The target is SixA, a phosphohistidine phosphatase from an unclassified gammaproteobacterium. The design set against it is a 73-residue helical minibinder.

Target sequence: MKTLYLLRHAKSSRDDPKLRDFERPLAKRGLDDAPVMAGRFIDRDSSVACIISSPANRAKTTAKIFATNIGYPVDEITSNPELYFAGTGMFLKAASLVDDYYDSAMLVGHNPAITEFANMMANVEIDNVPTCGLVEMNIPIDSWSEVSTGVATLVEFDYPKKK

Starting binder: QMNLTMAEMRLLAKLMARHLDDDDGKARQEVQKMLQQGPSEEEMMKIIRELMKKFGITEEQVMARLREAQQQQ

A model of the two together, with the target as the first chain:
């Protein structure tokens, strides 16, 4: 059994039009939401052994805030450039390459791929994973190399505005 | 460098617009309006190049994403 988390980066800012998309920072709402969502993760007694992030500033910053608040070493977050401007195939590839030492992993990335990948993995119909939304899935596999679409079970779908 | 058909350029523009819409829906609507205006192949390629610069994405990333999208249809 492997556990896969998908985290969409928190709300980002377009206030500085001179920044490239890759460089856009979190907005105040995103900075406020990320610690709250990490707190809910801990409150559910959830844990994650491996955090992999898109290198875009908004995703990396979300991952760092999440890691800090759950007690995960920030310097152990790995970067995967293929998660920026990704389709579902790159998310599947990233999951398949997780070291089997880890029984759980978190992929921090962007829509539409986050929403589409969650739906493909768990065979569900989530309309939209909002910013800082977290999807938890259980996958009945022994090795990450066995990961395929349609085999996951949706365990939790949480997001900032969820009561 | 990239030898894209009009159909491929239209698909890429939609994929890029969905990525721009990461936080809202405004950019997707703007690209859809632009595509409805019937731009020429030259105008489309200029749009694609400008979006690539804005995102900082490479030709390799664009082609990989396009192949993936076409295989899933």
């Amino acid at each position: 059994m492997k556990t896969l988390y998908l985290l969409r980066h928190a709300k980002s800012s377009r206030d500085d039009p001179k920044l490239r998309d890759f460089e856009r920072p979190l907005a105040k709402r995103g900075l406020d939401d990320a610690p709250v969502m990490a707190g809910r993760f801990i409150d559910r007694d959830s844990s994650v052994a491996c955090i992999i992030s898109s290198p875009a500033n908004r995703a990396k910053t979300t991952a760092k805030i999440f890691a800090t608040n759950i007690g995960y070493p920030v310097d152990e977050i790995t970067s995967n450039p293929e998660l920026y401007f990704a389709g579902t195939g790159m998310f599947l590839k990233a999951a398949s390459l997780v070291d089997d030492y880890y029984d759980s992993a978190m992929l921090v990335g962007h829509n539409p791929a986050i929403t589409e990948f969650a739906n493909m993995m768990a065979n569900v119909e989530i309309d939209n994973v909002p910013t800082c939304g977290l999807v938890e899935m259980n996958i009945p596999i022994d090795s990450w190399s066995e990961v395929s679409t349609g085999v996951a079970t949706l365990v939790e779908f949480d997001y900032p505005k969820k009561k | 460098q990239m030898n894209l058909t009009m159909a491929e350029m239209r698909l890429l523009a939609k994929l890029m617009a969905r990525h721009l819409d990461d936080d809202d829906g405004k950019a997707r609507q703007e690209v859809q309006k632009m595509l409805q205006q019937g731009p020429s192949e030259e105008e489309m390629m200029k749009i694609i190049r400008e979006l690539m610069k804005k995102f900082g994405i490479t030709e390799e990333q664009v082609m990989a994403r396009l192949r993936e999208a076409q295989q899933q249809q």

The site lies mostly on the target's loops. It includes a basic pocket around R8, H9, K11, R24 and R58, the aromatic pair Y84 and F85, and a glycine-rich stretch from G87 to M90. Every structure and outcome here comes from prediction, not from measurement. Each step edits the binder and compares the result with the incumbent, the best design so far.

## Step 1: Methionine at 68

What does E68M do in the binder's fourth helix? The modelled interface deteriorates. E68 hydrogen-bonds to the backbone of target G87 and G89, whereas the variant has no reliable pose. Methionine cannot stand in for a carboxylate as an acceptor, which probably explains the loss.

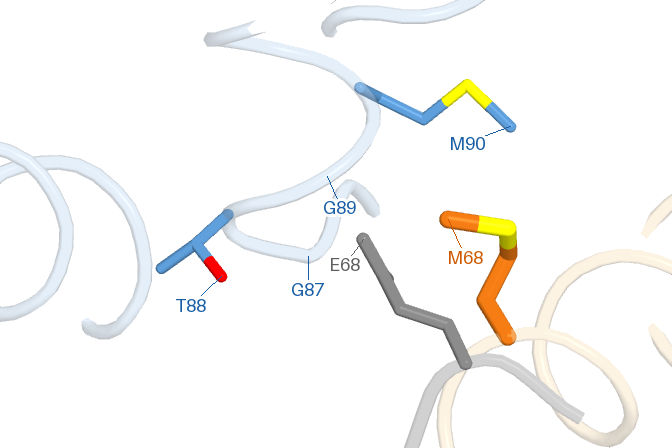
E68M beside target G87 to M90, with the old side chain gray, the new one orange and the target's residues blue. The close-ups each come from a single predicted structure, whose polar contacts are dashed; the discussion ignores those that don't recur across predictions.

## Step 2: Aspartate at 68

How does E68D fare at the same position? It is predicted to be neutral, so E68 stays. Aspartate keeps the bonds to the backbone of target G87 and G89 and also reaches that of T88. The acidic group seems to matter more than the chain's length.

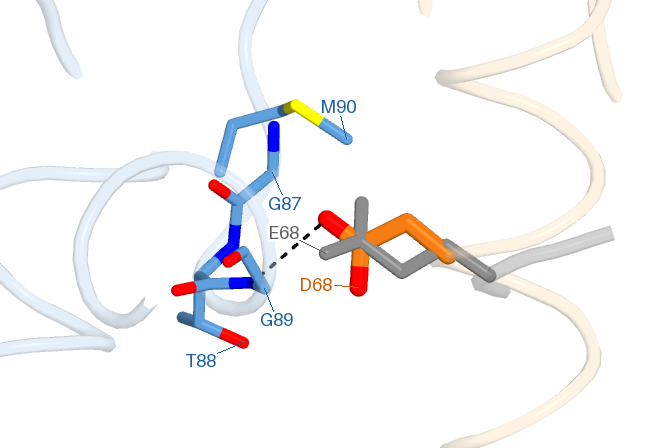
E68D beside target G87, T88 and G89.

## Step 3: Two edits in the first helix

What follows from M16Q with R18P? The pair is predicted to be deleterious, and its pose is uncertain. In the incumbent, M16 rests against target F85, while R18 lies on target P112 and forms a salt bridge with E116. Glutamine makes a greasy contact polar, and proline removes a charge and may distort the helix. Either could be responsible.

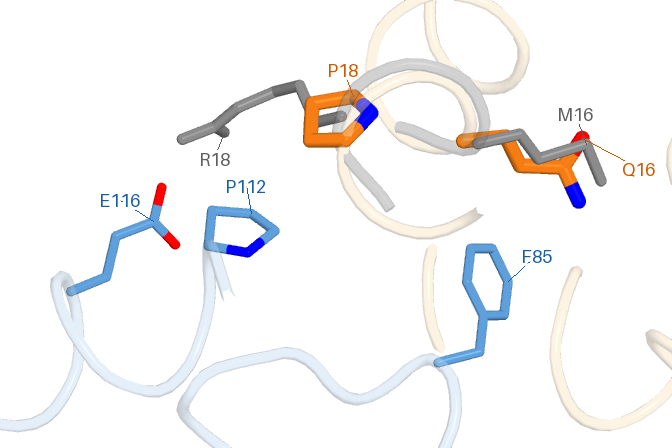
M16Q and R18P, laid onto the earlier design's pose, with target F85, P112 and E116.

## Step 4: Tryptophan at 55

What does the third helix make of F55W? The modelled interface holds about level, and F55 stays. Tryptophan still leans on target D21, but its backbone loses the hydrogen bond to target Y84. Bonds come and go elsewhere, and the larger ring brings no evident benefit.

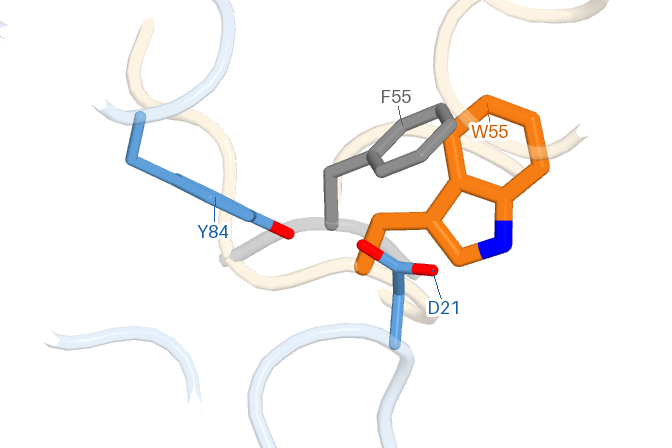
F55W with target D21 and Y84.

## Step 5: Positions 19 and 61

What happens with H19F and Q61M together? The modelled interface improves, and both edits enter the incumbent. F19 meets the same target residues as histidine did, Y84, F85 and H110, while M61, like the glutamine before it, only grazes Y84 and F85. Binder L12 also settles against F85. Less polar side chains plausibly suit this aromatic patch, though neither edit is tested alone.

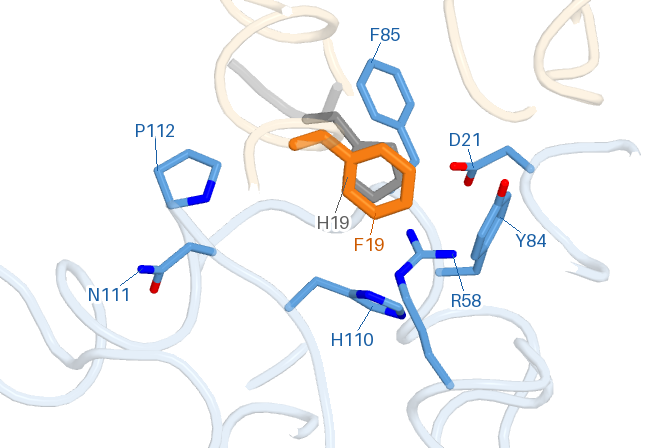
H19F among target Y84, F85 and H110.

## Step 6: Positions 19 and 22

Where do F19H and D22E take the design? The modelled interface deteriorates. The contacts offer no explanation: H19 retains the aromatic neighbours, and E22 engages target K11, S12 and R24 just as D22 does in the incumbent. Giving up phenylalanine's hydrophobic ring is a possible cause, but it is not isolated.

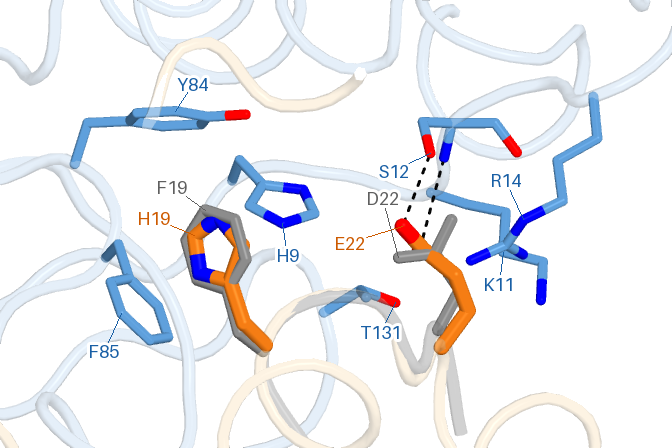
F19H and D22E with target K11, S12, Y84 and F85.

## Step 7: Glutamate at 12

How does the first helix respond to L12E? The edit is predicted to be strongly deleterious. L12 sits against target F85, and with glutamate there the binder cannot be placed with confidence. A charge is probably costly beside this nonpolar ring, and it may also unsettle the binder's own packing.

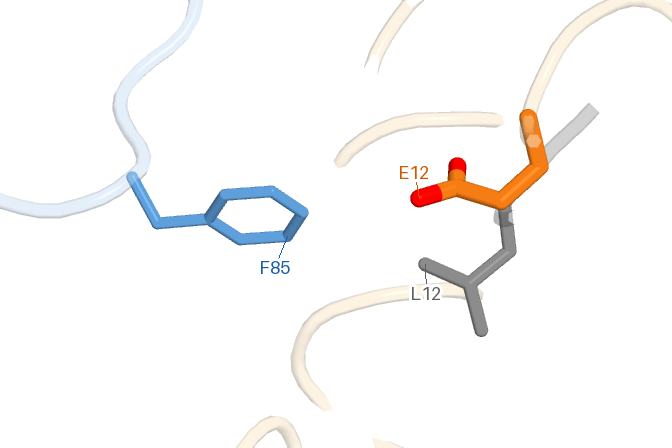
L12E next to target F85.

## Step 8: Positions 16 and 54

What comes of M16N with K54H? The modelled interface deteriorates sharply, leaving no dependable pose. M16 lies against target F85 in the incumbent, whereas K54 only brushes target R20 and D21. That casts suspicion on the polar replacement at 16, as in step 3, but both steps include another edit.

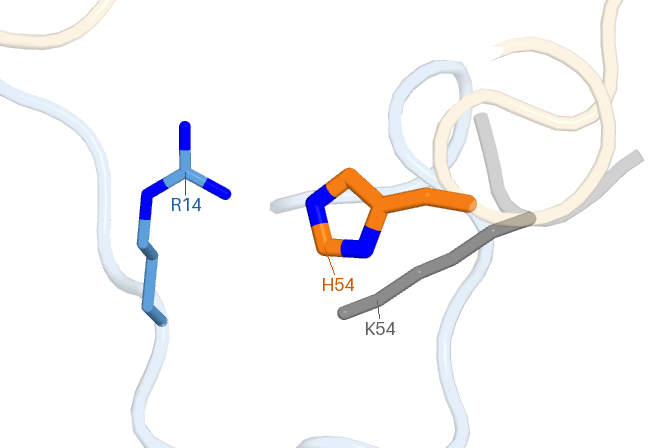
K54H with target R14.

## Step 9: Leucine at 55

What about F55L? It is predicted to be beneficial and is carried forward. Leucine preserves the contact with target D21 and the backbone hydrogen bond to Y84, and it adds packing against F85. Meanwhile binder L12 leaves F85, and binder D22 picks up target R8 and H9. A smaller, branched side chain may let the binder seat more comfortably than either aromatic does.

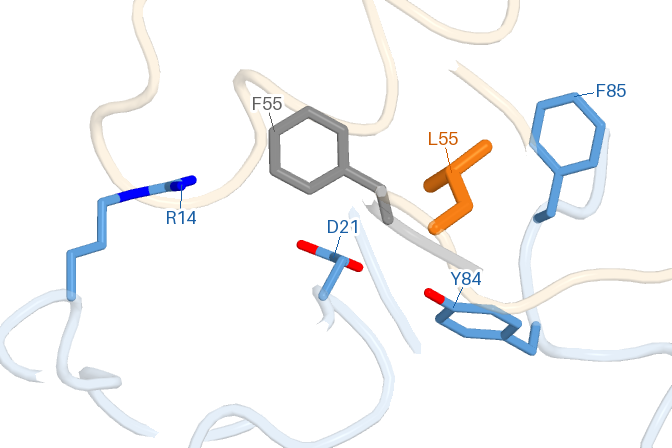
F55L with target D21, Y84 and F85.

## Step 10: Alanine at 22

What does D22A do in the binder's acidic loop? The edit is predicted to be neutral and is not kept. D22 forms salt bridges with target R8 and R58 and a hydrogen bond with H9, none of which alanine's side chain can make. However, binder D23 shifts from target K11 to R8, H9 and R24, apparently covering for its neighbour.

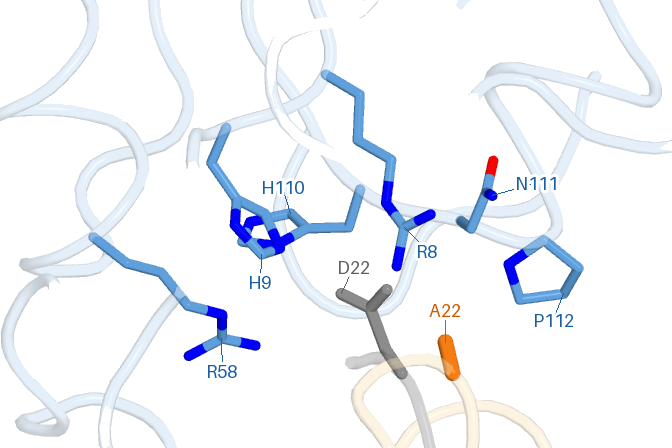
D22A with target R8, H9, R58 and N111.

## Step 11: Tryptophan at 23

And D23W, one position along? The modelled interface deteriorates. D23 pairs with target K11 and hydrogen-bonds to S12, while tryptophan finds no lasting partner. Binder D22 and D24 lose bonds too, suggesting that a bulky, uncharged ring disturbs the loop's fit in this basic pocket.

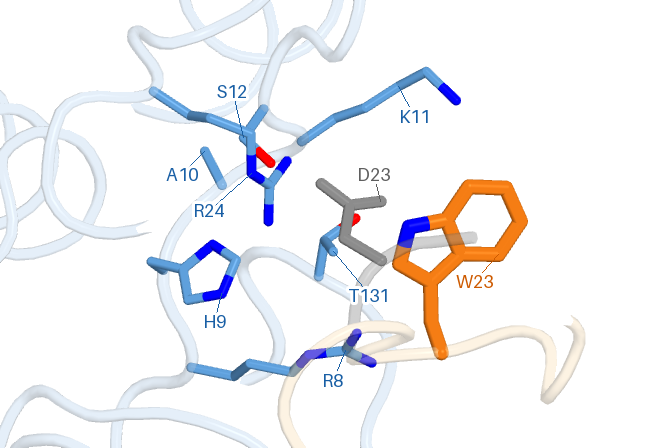
D23W with target H9, K11, S12 and T131.

## Step 12: Glutamates at 22 and 23

What is the effect of D22E with D23E? The modelled interface improves, and the pair joins the incumbent. E22 keeps the salt bridges to target R8 and R58, adds packing against R8, H9 and H110, and bonds to the backbone of N111. E23 retains target K11 and S12 and gains a salt bridge with R24. Longer acids appear to fill the pocket better, though the credit belongs to the pair.

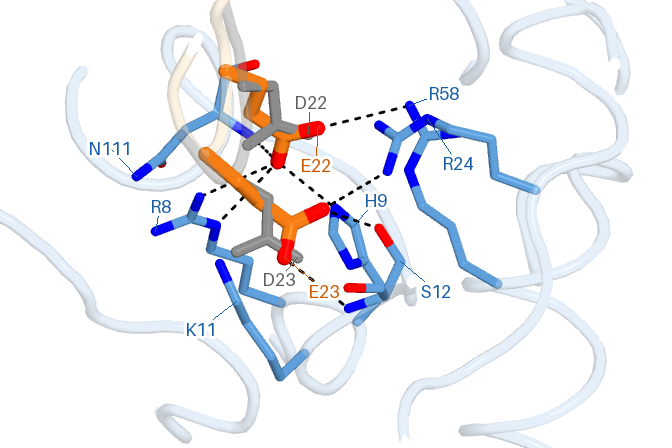
D22E and D23E with target R8, H9, K11, R24 and R58.

## Step 13: Isoleucine at 22, aspartate at 23

How do E22I and E23D compare? Together they are predicted to be highly deleterious. I22 merely rests on target N111 and P112, and D23 trades the links to target K11, S12 and R24 for a salt bridge with R8. Since alanine was tolerated at 22 beside D23, lost charge is probably not the whole story, and isoleucine's branched bulk may contribute.

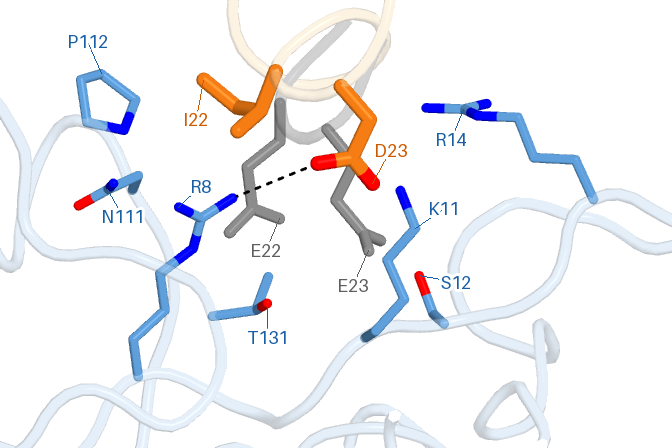
E22I and E23D with target R8, K11, S12, N111 and P112.

## Step 14: Leucine at 57

What happens when I57L swaps one isomer for another? The modelled interface deteriorates. Both side chains touch target Y84 and F85, so the local contacts do not explain it. Elsewhere, binder L55 loses a backbone bond to target F22 and binder D24 loses one to target R14, hinting that the branching of this loop residue helps position the binder.

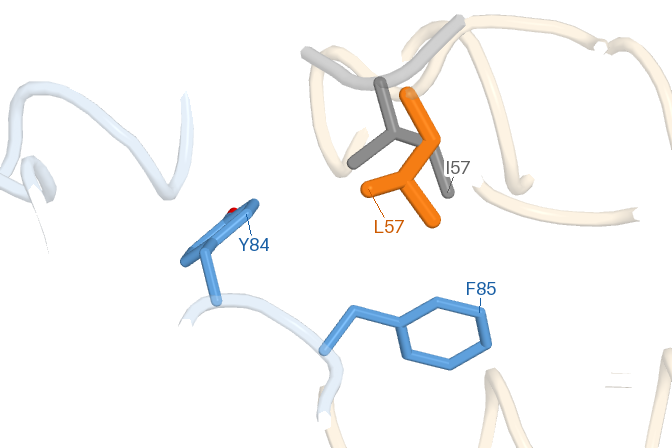
I57L against target Y84 and F85.

## Step 15: Arginine at 64

What does A64R bring to the fourth helix? It is predicted to be beneficial, and R64 becomes part of the incumbent. Alanine scarcely reaches target M90. Arginine lies along target E82 and M90 and hydrogen-bonds to the backbone of Y84, so its length and donor groups seem to put an open space to use.

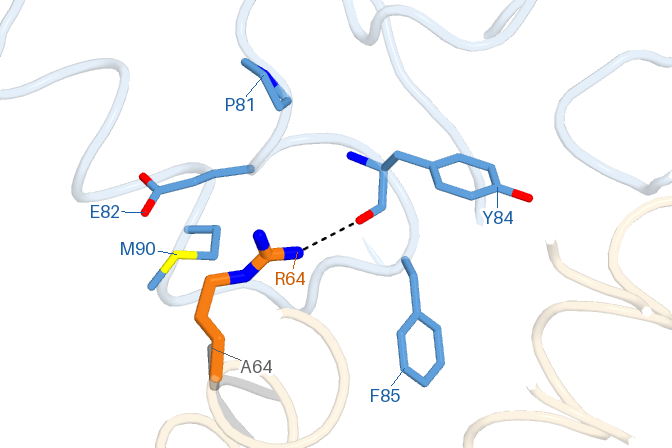
A64R with target E82, Y84 and M90.

## Step 16: Positions 54 and 65

How does the design take K54R with R65L? The modelled interface deteriorates severely, and no trustworthy pose emerges. In the incumbent, K54 bonds backbone to backbone with target D21, and R65 lies across target F85 and A86. Leucine may lack the reach for that contact, but the edits cannot be separated.

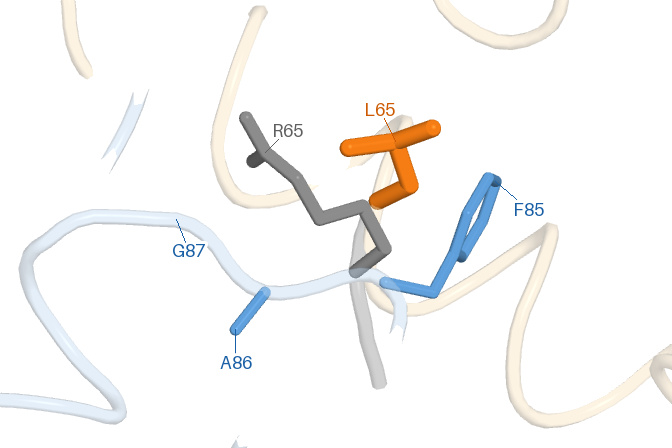
R65L with target F85, A86 and G87.

## Step 17: Positions 15 and 72

What results from L15F with Q72R? The combination is predicted to be strongly deleterious. F15 touches target F85 as leucine does, but R72 gives up glutamine's hydrogen bond to target T88. Binder D24 and L55 also lose backbone bonds to the target. Crowding at 15, the missing bond at 72, or both could be the cause.

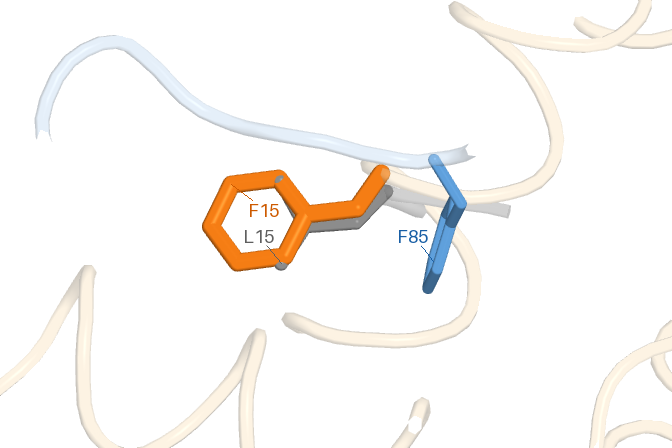
L15F beside target F85.

## Step 18: Asparagine at 64

How does R64N play out? The modelled interface deteriorates, so arginine stays. Asparagine hardly meets target E82 and M90 and loses the bond to the backbone of Y84. Like alanine, it appears too short to span the gap.

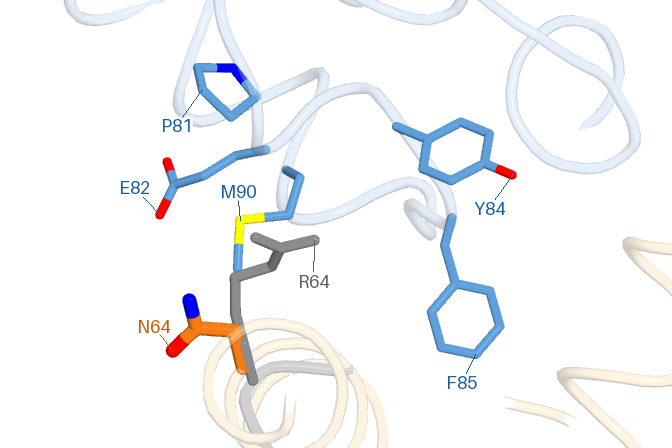
R64N with target E82, Y84 and M90.

## Step 19: Positions 22 and 24

What do E22D and D24W do together? They are predicted to be deleterious. D22 holds the salt bridges to target R8 and R58 but loses glutamate's packing in the pocket. W24 lies against target R14, without the salt bridge and backbone hydrogen bond that D24 makes to it. Either loss could account for the result.

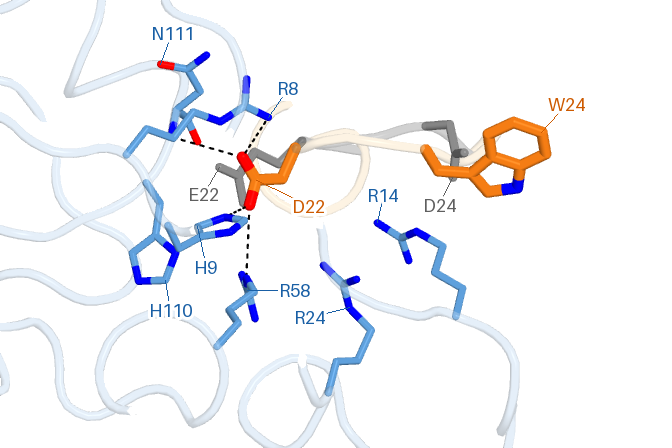
E22D and D24W with target R8, H9, R14 and R58.

## What this target wants

The best design is the incumbent from step 15, carrying H19F, D22E, D23E, F55L, Q61M and A64R. Its modelled interface is confidently placed and far better than the starting one.

Final binder: QMNLTMAEMRLLAKLMARFLDEEDGKARQEVQKMLQQGPSEEEMMKIIRELMKKLGITEEMVMRRLREAQQQQ

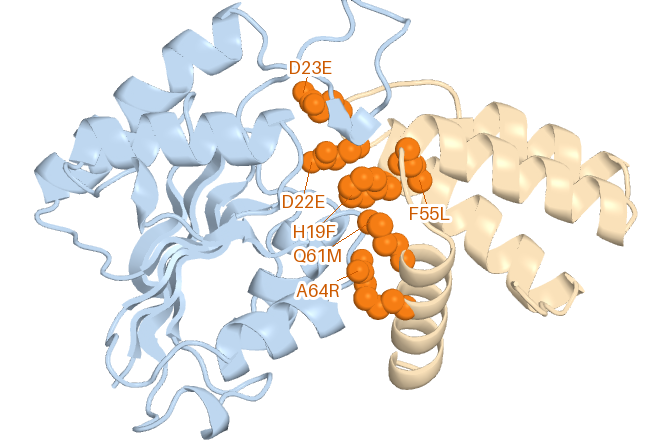
The final complex, with the target pale blue, the binder pale orange and the side chains that differ from the start as orange spheres.

The predictions favor an acidic loop for the target's basic pocket: glutamates at binder positions 22 and 23, with D24 facing target R14. Around target Y84 and F85 they favor a hydrophobic surface made of L15, M16, F19, L55, I57 and M61. Shape counts here, with leucine preferred to aromatics at 55 and isoleucine to leucine at 57.

Along the fourth helix, they favor a long arginine at 64 and an acid at 68 for the target backbone around G87 and G89. Binder R18, K54, R65 and Q72 also make contacts worth preserving, although they are only ever changed alongside other edits.

The predictions argue against glutamate at 12, tryptophan at 23, short side chains at 64 and methionine at 68. On the weaker evidence of paired edits, they also discourage polar residues at 16, proline at 18 and bulky hydrophobic residues at 22 or 24.